# Designing a minibinder for ribosomal protein uS10

The target was small ribosomal subunit protein uS10 from Halobacteriales.

Target sequence: MPFVTKLSFESGDREVLDRVVNDIKERAAHKGVQLKGPHPHPATEVSAPQYKRLQPGDGFEPWKFSVYTRDIEIHDHDQFAREVAGDEYPESIHVEANVEQRSGVGT

Starting binder: SLSLPEKAKILASIVLELAAGGADPEELIKEALEIIESKRDPNRARIRYEELKRKPPEEAAKIIWELFAKLVGPKGPPPPFLQ

Predicted complex (target, then binder):
Amino acid sequence: MPFVTKLSFESGDREVLDRVVNDIKERAAHKGVQLKGPHPHPATEVSAPQYKRLQPGDGFEPWKFSVYTRDIEIHDHDQFAREVAGDEYPESIHVEANVEQRSGVGT
Amino acid sequence: SLSLPEKAKILASIVLELAAGGADPEELIKEALEIIESKRDPNRARIRYEELKRKPPEEAAKIIWELFAKLVGPKGPPPPFLQ
């Protein structure tokens, strides 16, 4: 039965994020696993402006950072998908996994 | 599930309210740690909760933001209310 595991990786650390997803892609290629992506998303800018305890113009800038996202799909390989979803990643990497079974014929 | 930008916005609000002396500092700390720790390490979340609820709310807010900034990346800027 065909299925797809979709994983979304987020981080403020672009270098670590790309290293993580590229390693997964290389592991998939080595095992002959069908993997799509990594698909990048436009960076999301986040700003945390200073409030009344830290007055604007006190020499502190708002805390700004970019969030980067990479999406991958692992097709028809439950064991590899479970390994990737269950791996430990650096603390700066946030991972979401969703498994979809492709419907094609009624049971 | 919350994206990292959504987590940052919520955490910034919680941290500022906690530092300003919000009405329920223990609940604010609990909510912040659930966002930071997620389901990865519930024991660490519980231990941090017990430690932080004993601190002045302003100090707890500073520590919470520092924990989140570290999770964003090793080059994160300082907390917006550091001083």
């Amino acid at each position: 039965m065909p299925f797809v595991t979709k994983l979304s990786f987020e981080s403020g650390d672009r270098e670590v994020l790309d290293r993580v997803v590229n390693d997964i892609k290389e592991r998939a290629a080595h095992k002959g696993v069908q993997l799509k992506g990594p698909h990048p998303h436009p960076a999301t800018e986040v700003s945390a402006p200073q409030y009344k305890r830290l007055q604007p113009g006190d020499g502190f800038e708002p805390w700004k950072f970019s969030v980067y996202t990479r999406d991958i799909e692992i097709h028809d390989h439950d064991q590899f998908a479970r390994e990737v979803a269950g791996d430990e990643y650096p603390e700066s990497i946030h991972v979401e996994a969703n498994v979809e079974q492709r419907s094609g014929v009624g049971t | 599930s919350l994206s990292l930008p959504e987590k940052a916005k919520i955490l910034a609000s919680i941290v500022l309210e906690l530092a300003a002396g919000g009405a329920d500092p223990e609940e604010l700390i609990k909510e912040a740690l659930e966002i930071i720790e997620s389901k990865r390490d519930p024991n660490r979340a519980r231990i941090r909760y017990e430690e932080l609820k004993r601190k002045p709310p302003e100090e707890a807010a500073k520590i919470i933001w520092e924990l989140f900034a570290k999770l964003v990346g090793p080059k994160g800027p300082p907390p917006p209310f550091l001083q």

Every structure and outcome here was computed, and none was checked by experiment.

## 1. Pro5 to Met and Phe81 to Val

We evaluated Pro5 to Met with Phe81 to Val, and the prediction was unfavorable. In the binder's first helix, Pro5 had rested on target Thr44, Val46 and Val67, while Phe81, in the tail, met target Leu54. The mutant had no reliable placement, so neither change could be singled out.

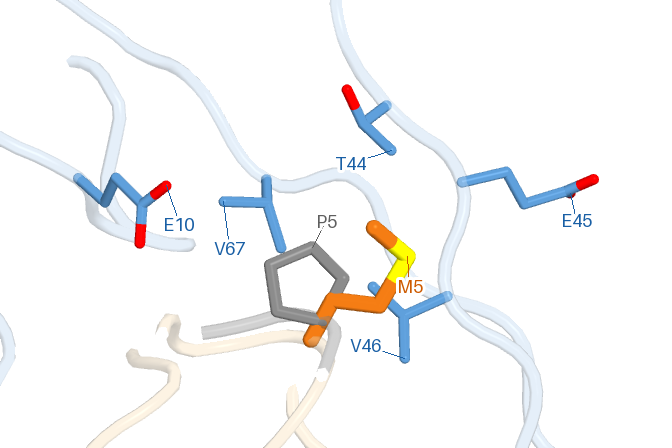
Pro5 to Met near target Thr44, Val46 and Val67, with the old side chain gray, the new one orange and target residues blue. Throughout, dashed lines are the polar contacts of just the one model drawn; the text counts only contacts that most of the models share.

## 2. Ala69 to Asn

With Ala69 to Asn present, the binder's predicted hold loosened. Ala69, in helix 4, had no consistent target contact, and the mutant's position was uncertain. Contacts did not explain this, though asparagine's poorer fit to helices may have mattered.

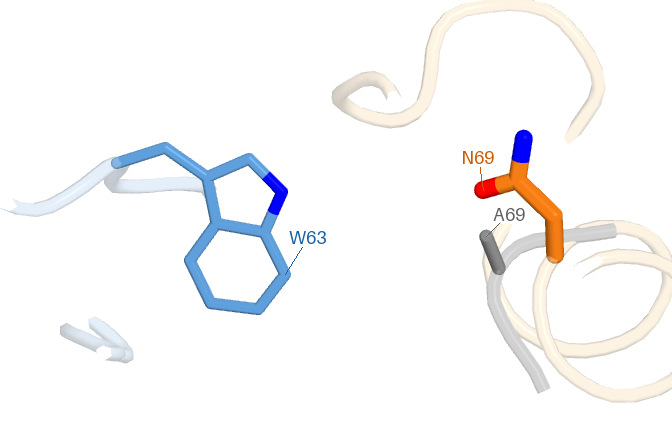
Ala69 to Asn beside target Trp63.

## 3. Leu16 to Glu and Leu71 to Pro

Relative to the baseline, Leu16 to Glu with Leu71 to Pro weakened the modelled interaction. Leu16 had touched target Tyr51, and Leu71 target Glu91. No dependable pose emerged. A charge at a hydrophobic contact and a proline in helix 4 were both plausible liabilities.

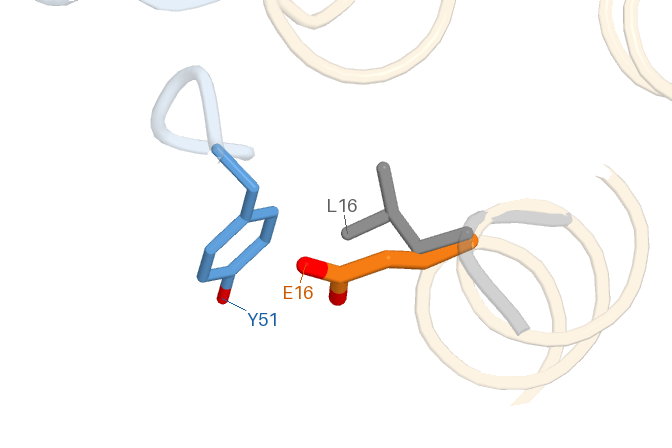
Leu16 to Glu near target Tyr51, with the variant laid onto the earlier design's pose.

## 4. Ala19 to Met and Phe81 to Tyr

The predicted affinity with Ala19 to Met and Phe81 to Tyr trailed the baseline's. Ala19, in helix 1, had lacked a steady partner, while tyrosine added a hydroxyl to the ring that had met target Leu54. The complex was too uncertain to reveal a cause.

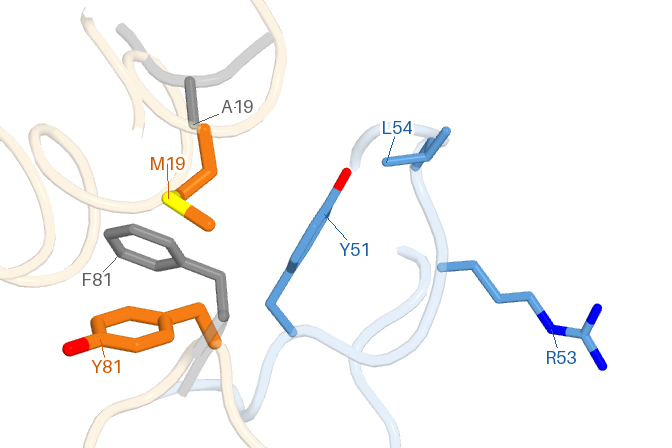
Ala19 to Met and Phe81 to Tyr near target Tyr51, Arg53 and Leu54.

## 5. Leu4 to Thr

The Leu4 to Thr mutant was expected to bind less avidly than the baseline. Early in helix 1, Leu4 had nestled against target Ser11, Val67 and His94, with a backbone hydrogen bond to Glu10. The mutant could not be placed confidently. Smaller and more polar, threonine probably filled that site poorly.

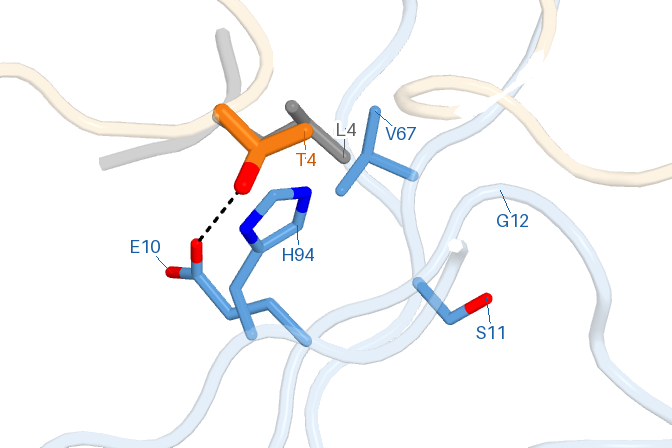
Leu4 to Thr among target Glu10, Ser11, Val67 and His94.

## 6. Lys70 to Arg and Pro74 to Ile

For Lys70 to Arg with Pro74 to Ile, the computed verdict was strongly favorable. Lys70, in helix 4, had only grazed target Glu91, whereas arginine lay against it. In the following loop, Pro74 had touched target Asp13, but isoleucine reached Phe65, an aromatic partner suited to its hydrophobic side chain. Binder Ala12 also gained target Trp63, while Phe81 left target Leu54. Both mutations entered the baseline.

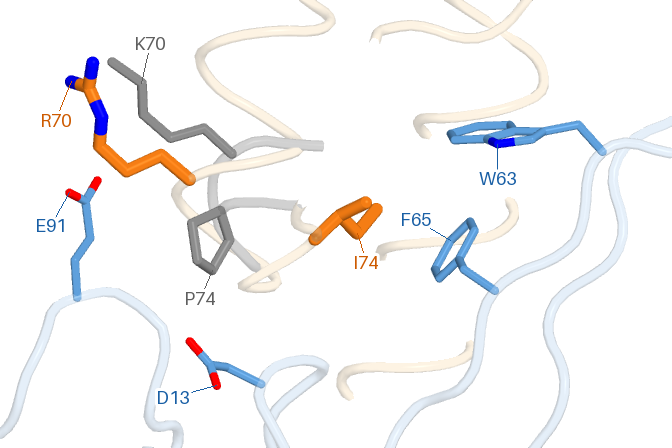
Lys70 to Arg and Pro74 to Ile with target Asp13, Trp63, Phe65 and Glu91.

## 7. Pro5 to Glu and Leu71 to Pro

Once Pro5 to Glu and Leu71 to Pro were present, the predicted grip loosened sharply. Pro5 had covered target Thr44 and Val67. Leu71, in this baseline, leaned on target His94 and hydrogen-bonded to it through its backbone. No trustworthy pose remained, perhaps because of charge on a largely nonpolar patch, a distorted helix, or both.

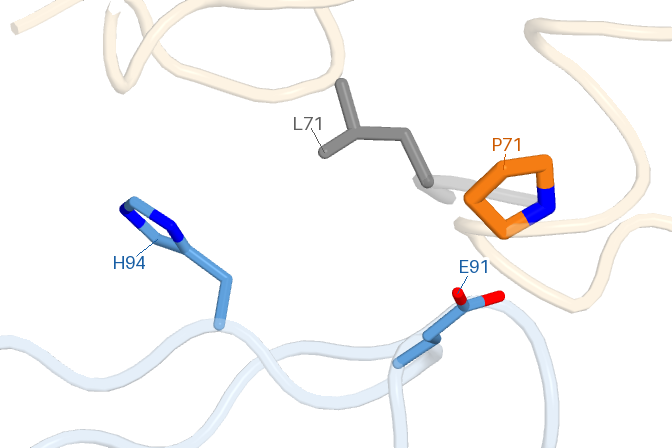
Leu71 to Pro near target Glu91 and His94.

## 8. Leu16 to Ile and Gly73 to Leu

Against the baseline, Leu16 to Ile with Gly73 to Leu made the modelled interaction much weaker. Leu16 had contacted target Ala48 and Pro49, while Gly73 skimmed target Gly12, Asp13 and Ser92. The mutant's placement was unresolved. Glycine allows turns that leucine resists, making it a suspect, although it was not tested alone.

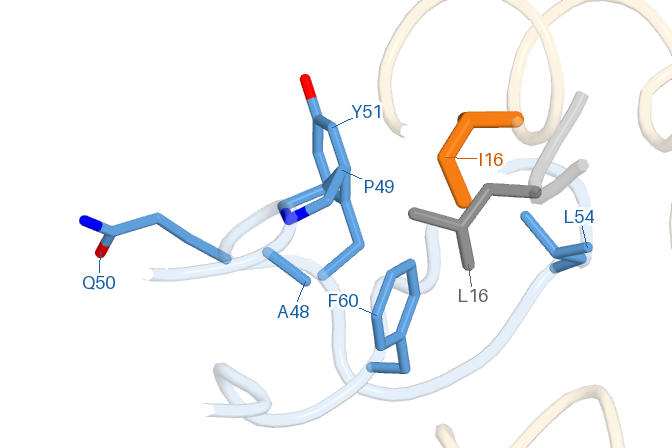
Leu16 to Ile near target Ala48, Pro49 and Tyr51.

## 9. Leu4 to Ile and Ala20 to Leu

Predicted affinity with Leu4 to Ile and Ala20 to Leu fell far below the baseline's. Ile4 kept most of leucine's contacts but lost target Ser11. Further along helix 1, position 20 traded target Arg53 for Lys52. Binder Phe68 also lost target Trp63 and Phe65, and new contacts elsewhere apparently did not compensate.

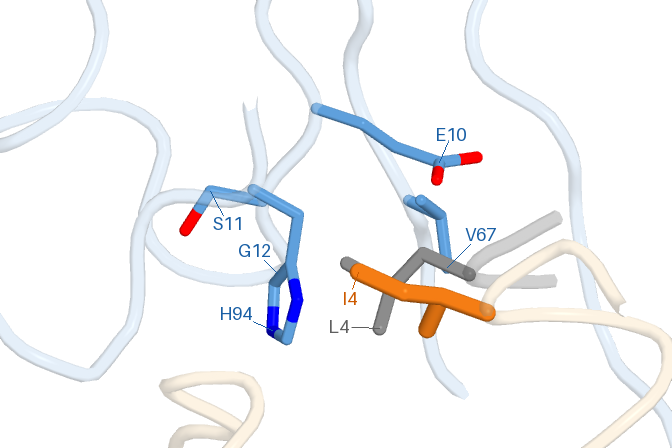
Leu4 to Ile among target Glu10, Ser11, Val67 and His94.

## 10. Gly73 to Asn and Pro79 to Asp

The mutant carrying Gly73 to Asn and Pro79 to Asp was expected to bind far less avidly. Gly73 had sat near the target's Gly12 loop, and Pro79, in the tail, against target Trp63. No credible pose was found. Asparagine may have crowded the turn, or aspartate may have made a poor partner for the aromatic ring.

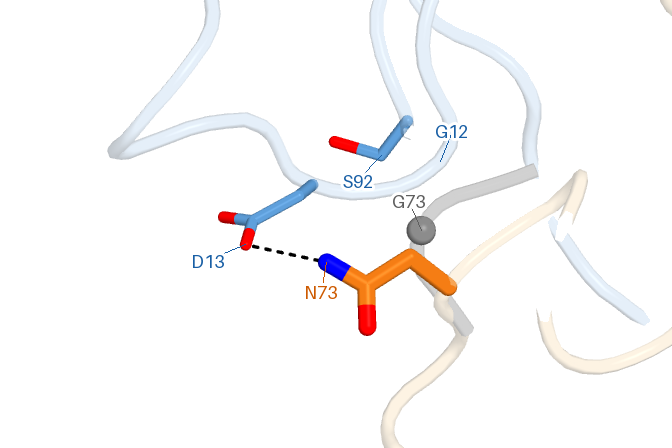
Gly73 to Asn beside target Gly12, Asp13 and Ser92.

## 11. Ala8 to Leu and Pro79 to Tyr

Ala8 to Leu with Pro79 to Tyr drew a strongly unfavorable prediction. Position 8, in helix 1, still touched target Val46 and Phe65, and position 79 still touched target Trp63. But the binder shifted, parting its Phe68 from target Phe65 and its Leu71 from target His94. The added bulk may have pushed it out of place.

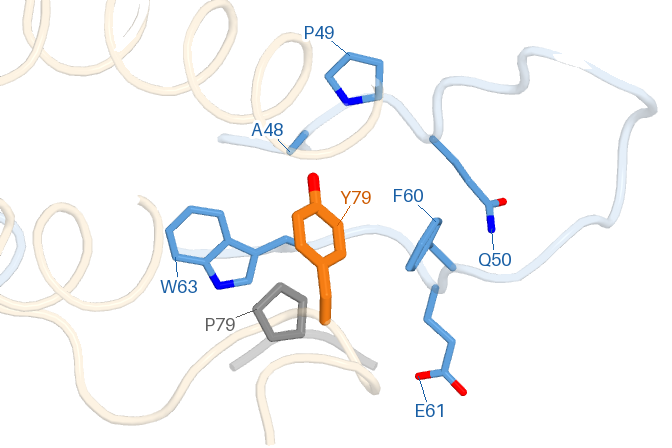
Pro79 to Tyr near target Pro49, Phe60 and Trp63.

## 12. Arg70 to Lys

With Arg70 to Lys, the predicted hold stayed about the same. Arginine had rested on target Glu91, while lysine merely brushed Glu91 and Ser92. Since this undid half of round 6 at little cost, Ile74 probably supplied most of that gain. The baseline kept arginine.

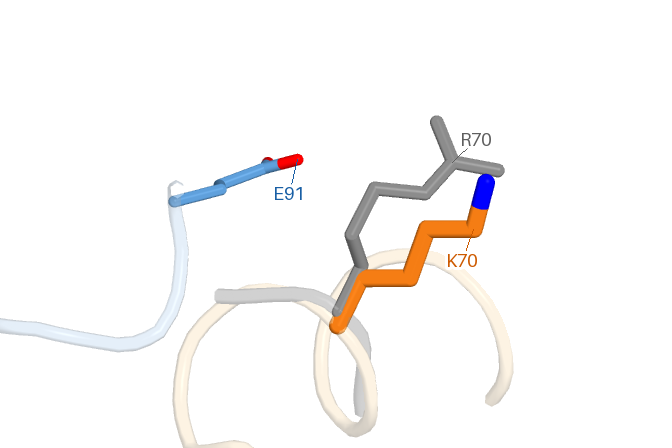
Arg70 to Lys beside target Glu91.

## 13. Pro5 to Val and Leu16 to Val

Compared with the baseline, Pro5 to Val with Leu16 to Val strengthened the modelled interaction. Val5 kept proline's contacts with target Thr44 and Val67. Position 16 moved from target Ala48 and Pro49 to Tyr51, which binder Ala20 also reached. Compact hydrophobic side chains may have seated helix 1 better, though the credit could not be divided. Both were carried forward.

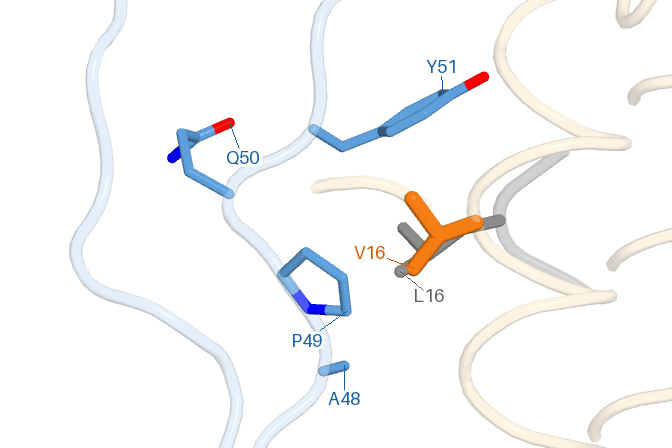
Leu16 to Val near target Ala48, Pro49 and Tyr51.

## 14. Val16 to Leu and Ile74 to Pro

Expected affinity with Val16 to Leu and Ile74 to Pro lagged far behind the baseline's. Leu16 kept target Tyr51 and added Pro49, but binder Ala20 lost Tyr51. Pro74 abandoned target Phe65 for Asp13. Leu16 had been compatible with the large gain in round 6, so losing Ile74 seemed the likelier cause.

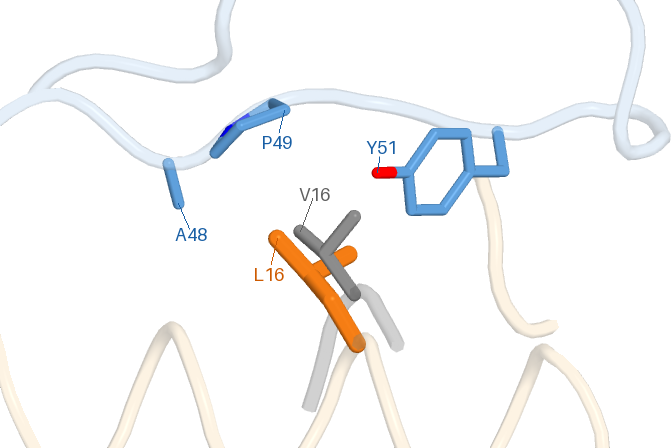
Val16 to Leu near target Ala48, Pro49 and Tyr51.

## 15. Leu71 to Phe

The Leu71 to Phe mutant was predicted to bind more avidly than the baseline. Like leucine, phenylalanine lay against target His94 and kept the backbone hydrogen bond to it. The partners were unchanged, but a broad, flat ring may have covered the histidine better. This became the baseline.

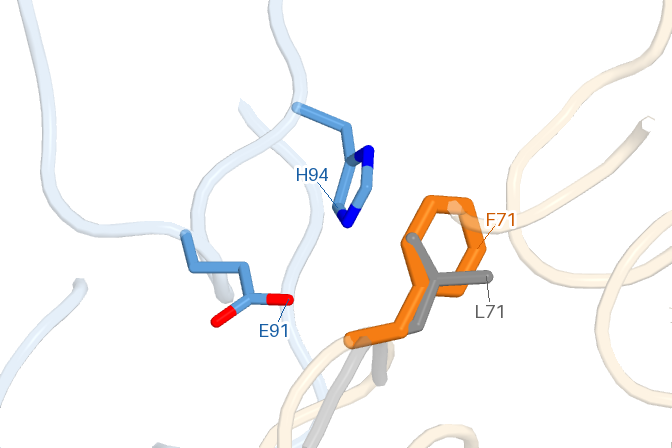
Leu71 to Phe beside target Glu91 and His94.

## 16. Phe71 to Tyr and Val72 to Glu

On Phe71 to Tyr with Val72 to Glu, the computed call was strongly unfavorable. Tyr71 left target His94 and made a backbone hydrogen bond with Ser92. Glu72 now bonded to His94, keeping valine's backbone link to target Gly12 but losing that to Ser11. The binder shifted, and its Phe68 lost target Trp63 and Phe65. New polar contacts apparently could not replace that aromatic packing.

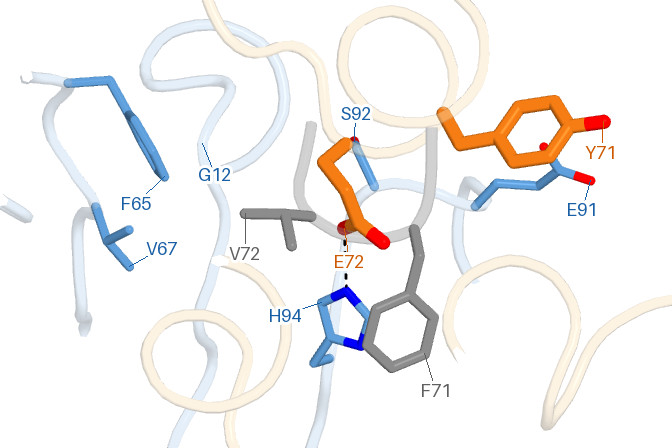
Phe71 to Tyr and Val72 to Glu near target Gly12, Phe65, Ser92 and His94.

## 17. Leu4 to Val and Phe71 to Pro

With Leu4 to Val and Phe71 to Pro in place, the modelled hold slackened greatly. The shorter Val4 lost target Ser11, Val67 and the hydrogen bond to Glu10. Pro71 gave up target His94, only grazing Glu91 and Ser92. Binder Phe68 again lost both aromatic partners, suggesting a disturbance beyond the mutated sites.

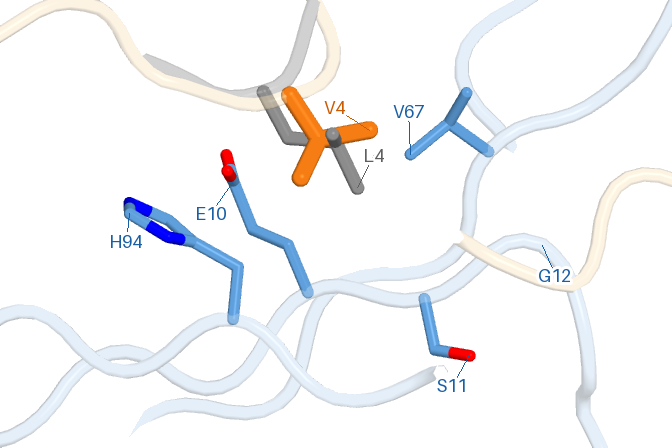
Leu4 to Val among target Glu10, Ser11, Val67 and His94.

## What this target wants

The best design came from round 15 and carried Val5, Val16, Arg70, Phe71 and Ile74. Its interface was confidently modelled, and its predicted binding far exceeded the starting binder's.

Final binder: SLSLVEKAKILASIVVELAAGGADPEELIKEALEIIESKRDPNRARIRYEELKRKPPEEAAKIIWELFARFVGIKGPPPPFLQ

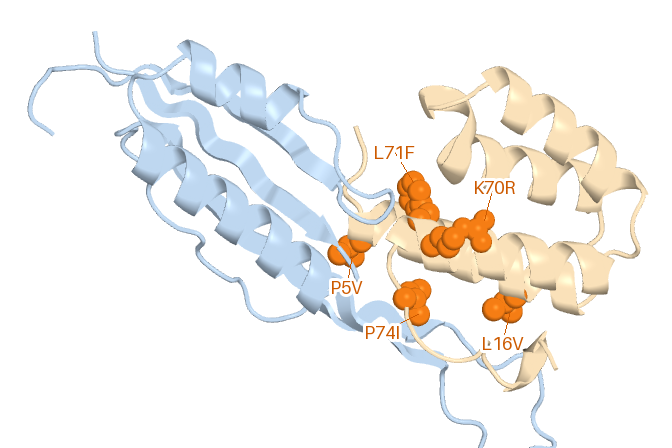
The whole final complex, with the target pale blue, the binder pale orange and side chains that differ from the start as orange spheres.

The predictions favored hydrophobic cover for the target's Trp63 and Phe65. Binder Ile74, Phe68 and Ala8 met Phe65, while Ala12, Val16, Trp65, Phe68, Pro79 and Phe81 surrounded Trp63. Toward target Val67 and His94, they favored leucine at binder position 4, valine at 5 and phenylalanine at 71. Binder Val72 and Gly73 made backbone hydrogen bonds along target Ser11 to Asp13, and binder Lys75 added a salt bridge to Asp13. Position 70 accepted arginine or lysine.

The predictions argued against Thr4 and Asn69 in the binder. More tentatively, because these changes came in pairs, they disfavored Ile or Val at 4, proline at 71 or 74, replacing Gly73, extra bulk at 8 or 20, and acidic residues at 5, 16, 72 or 79.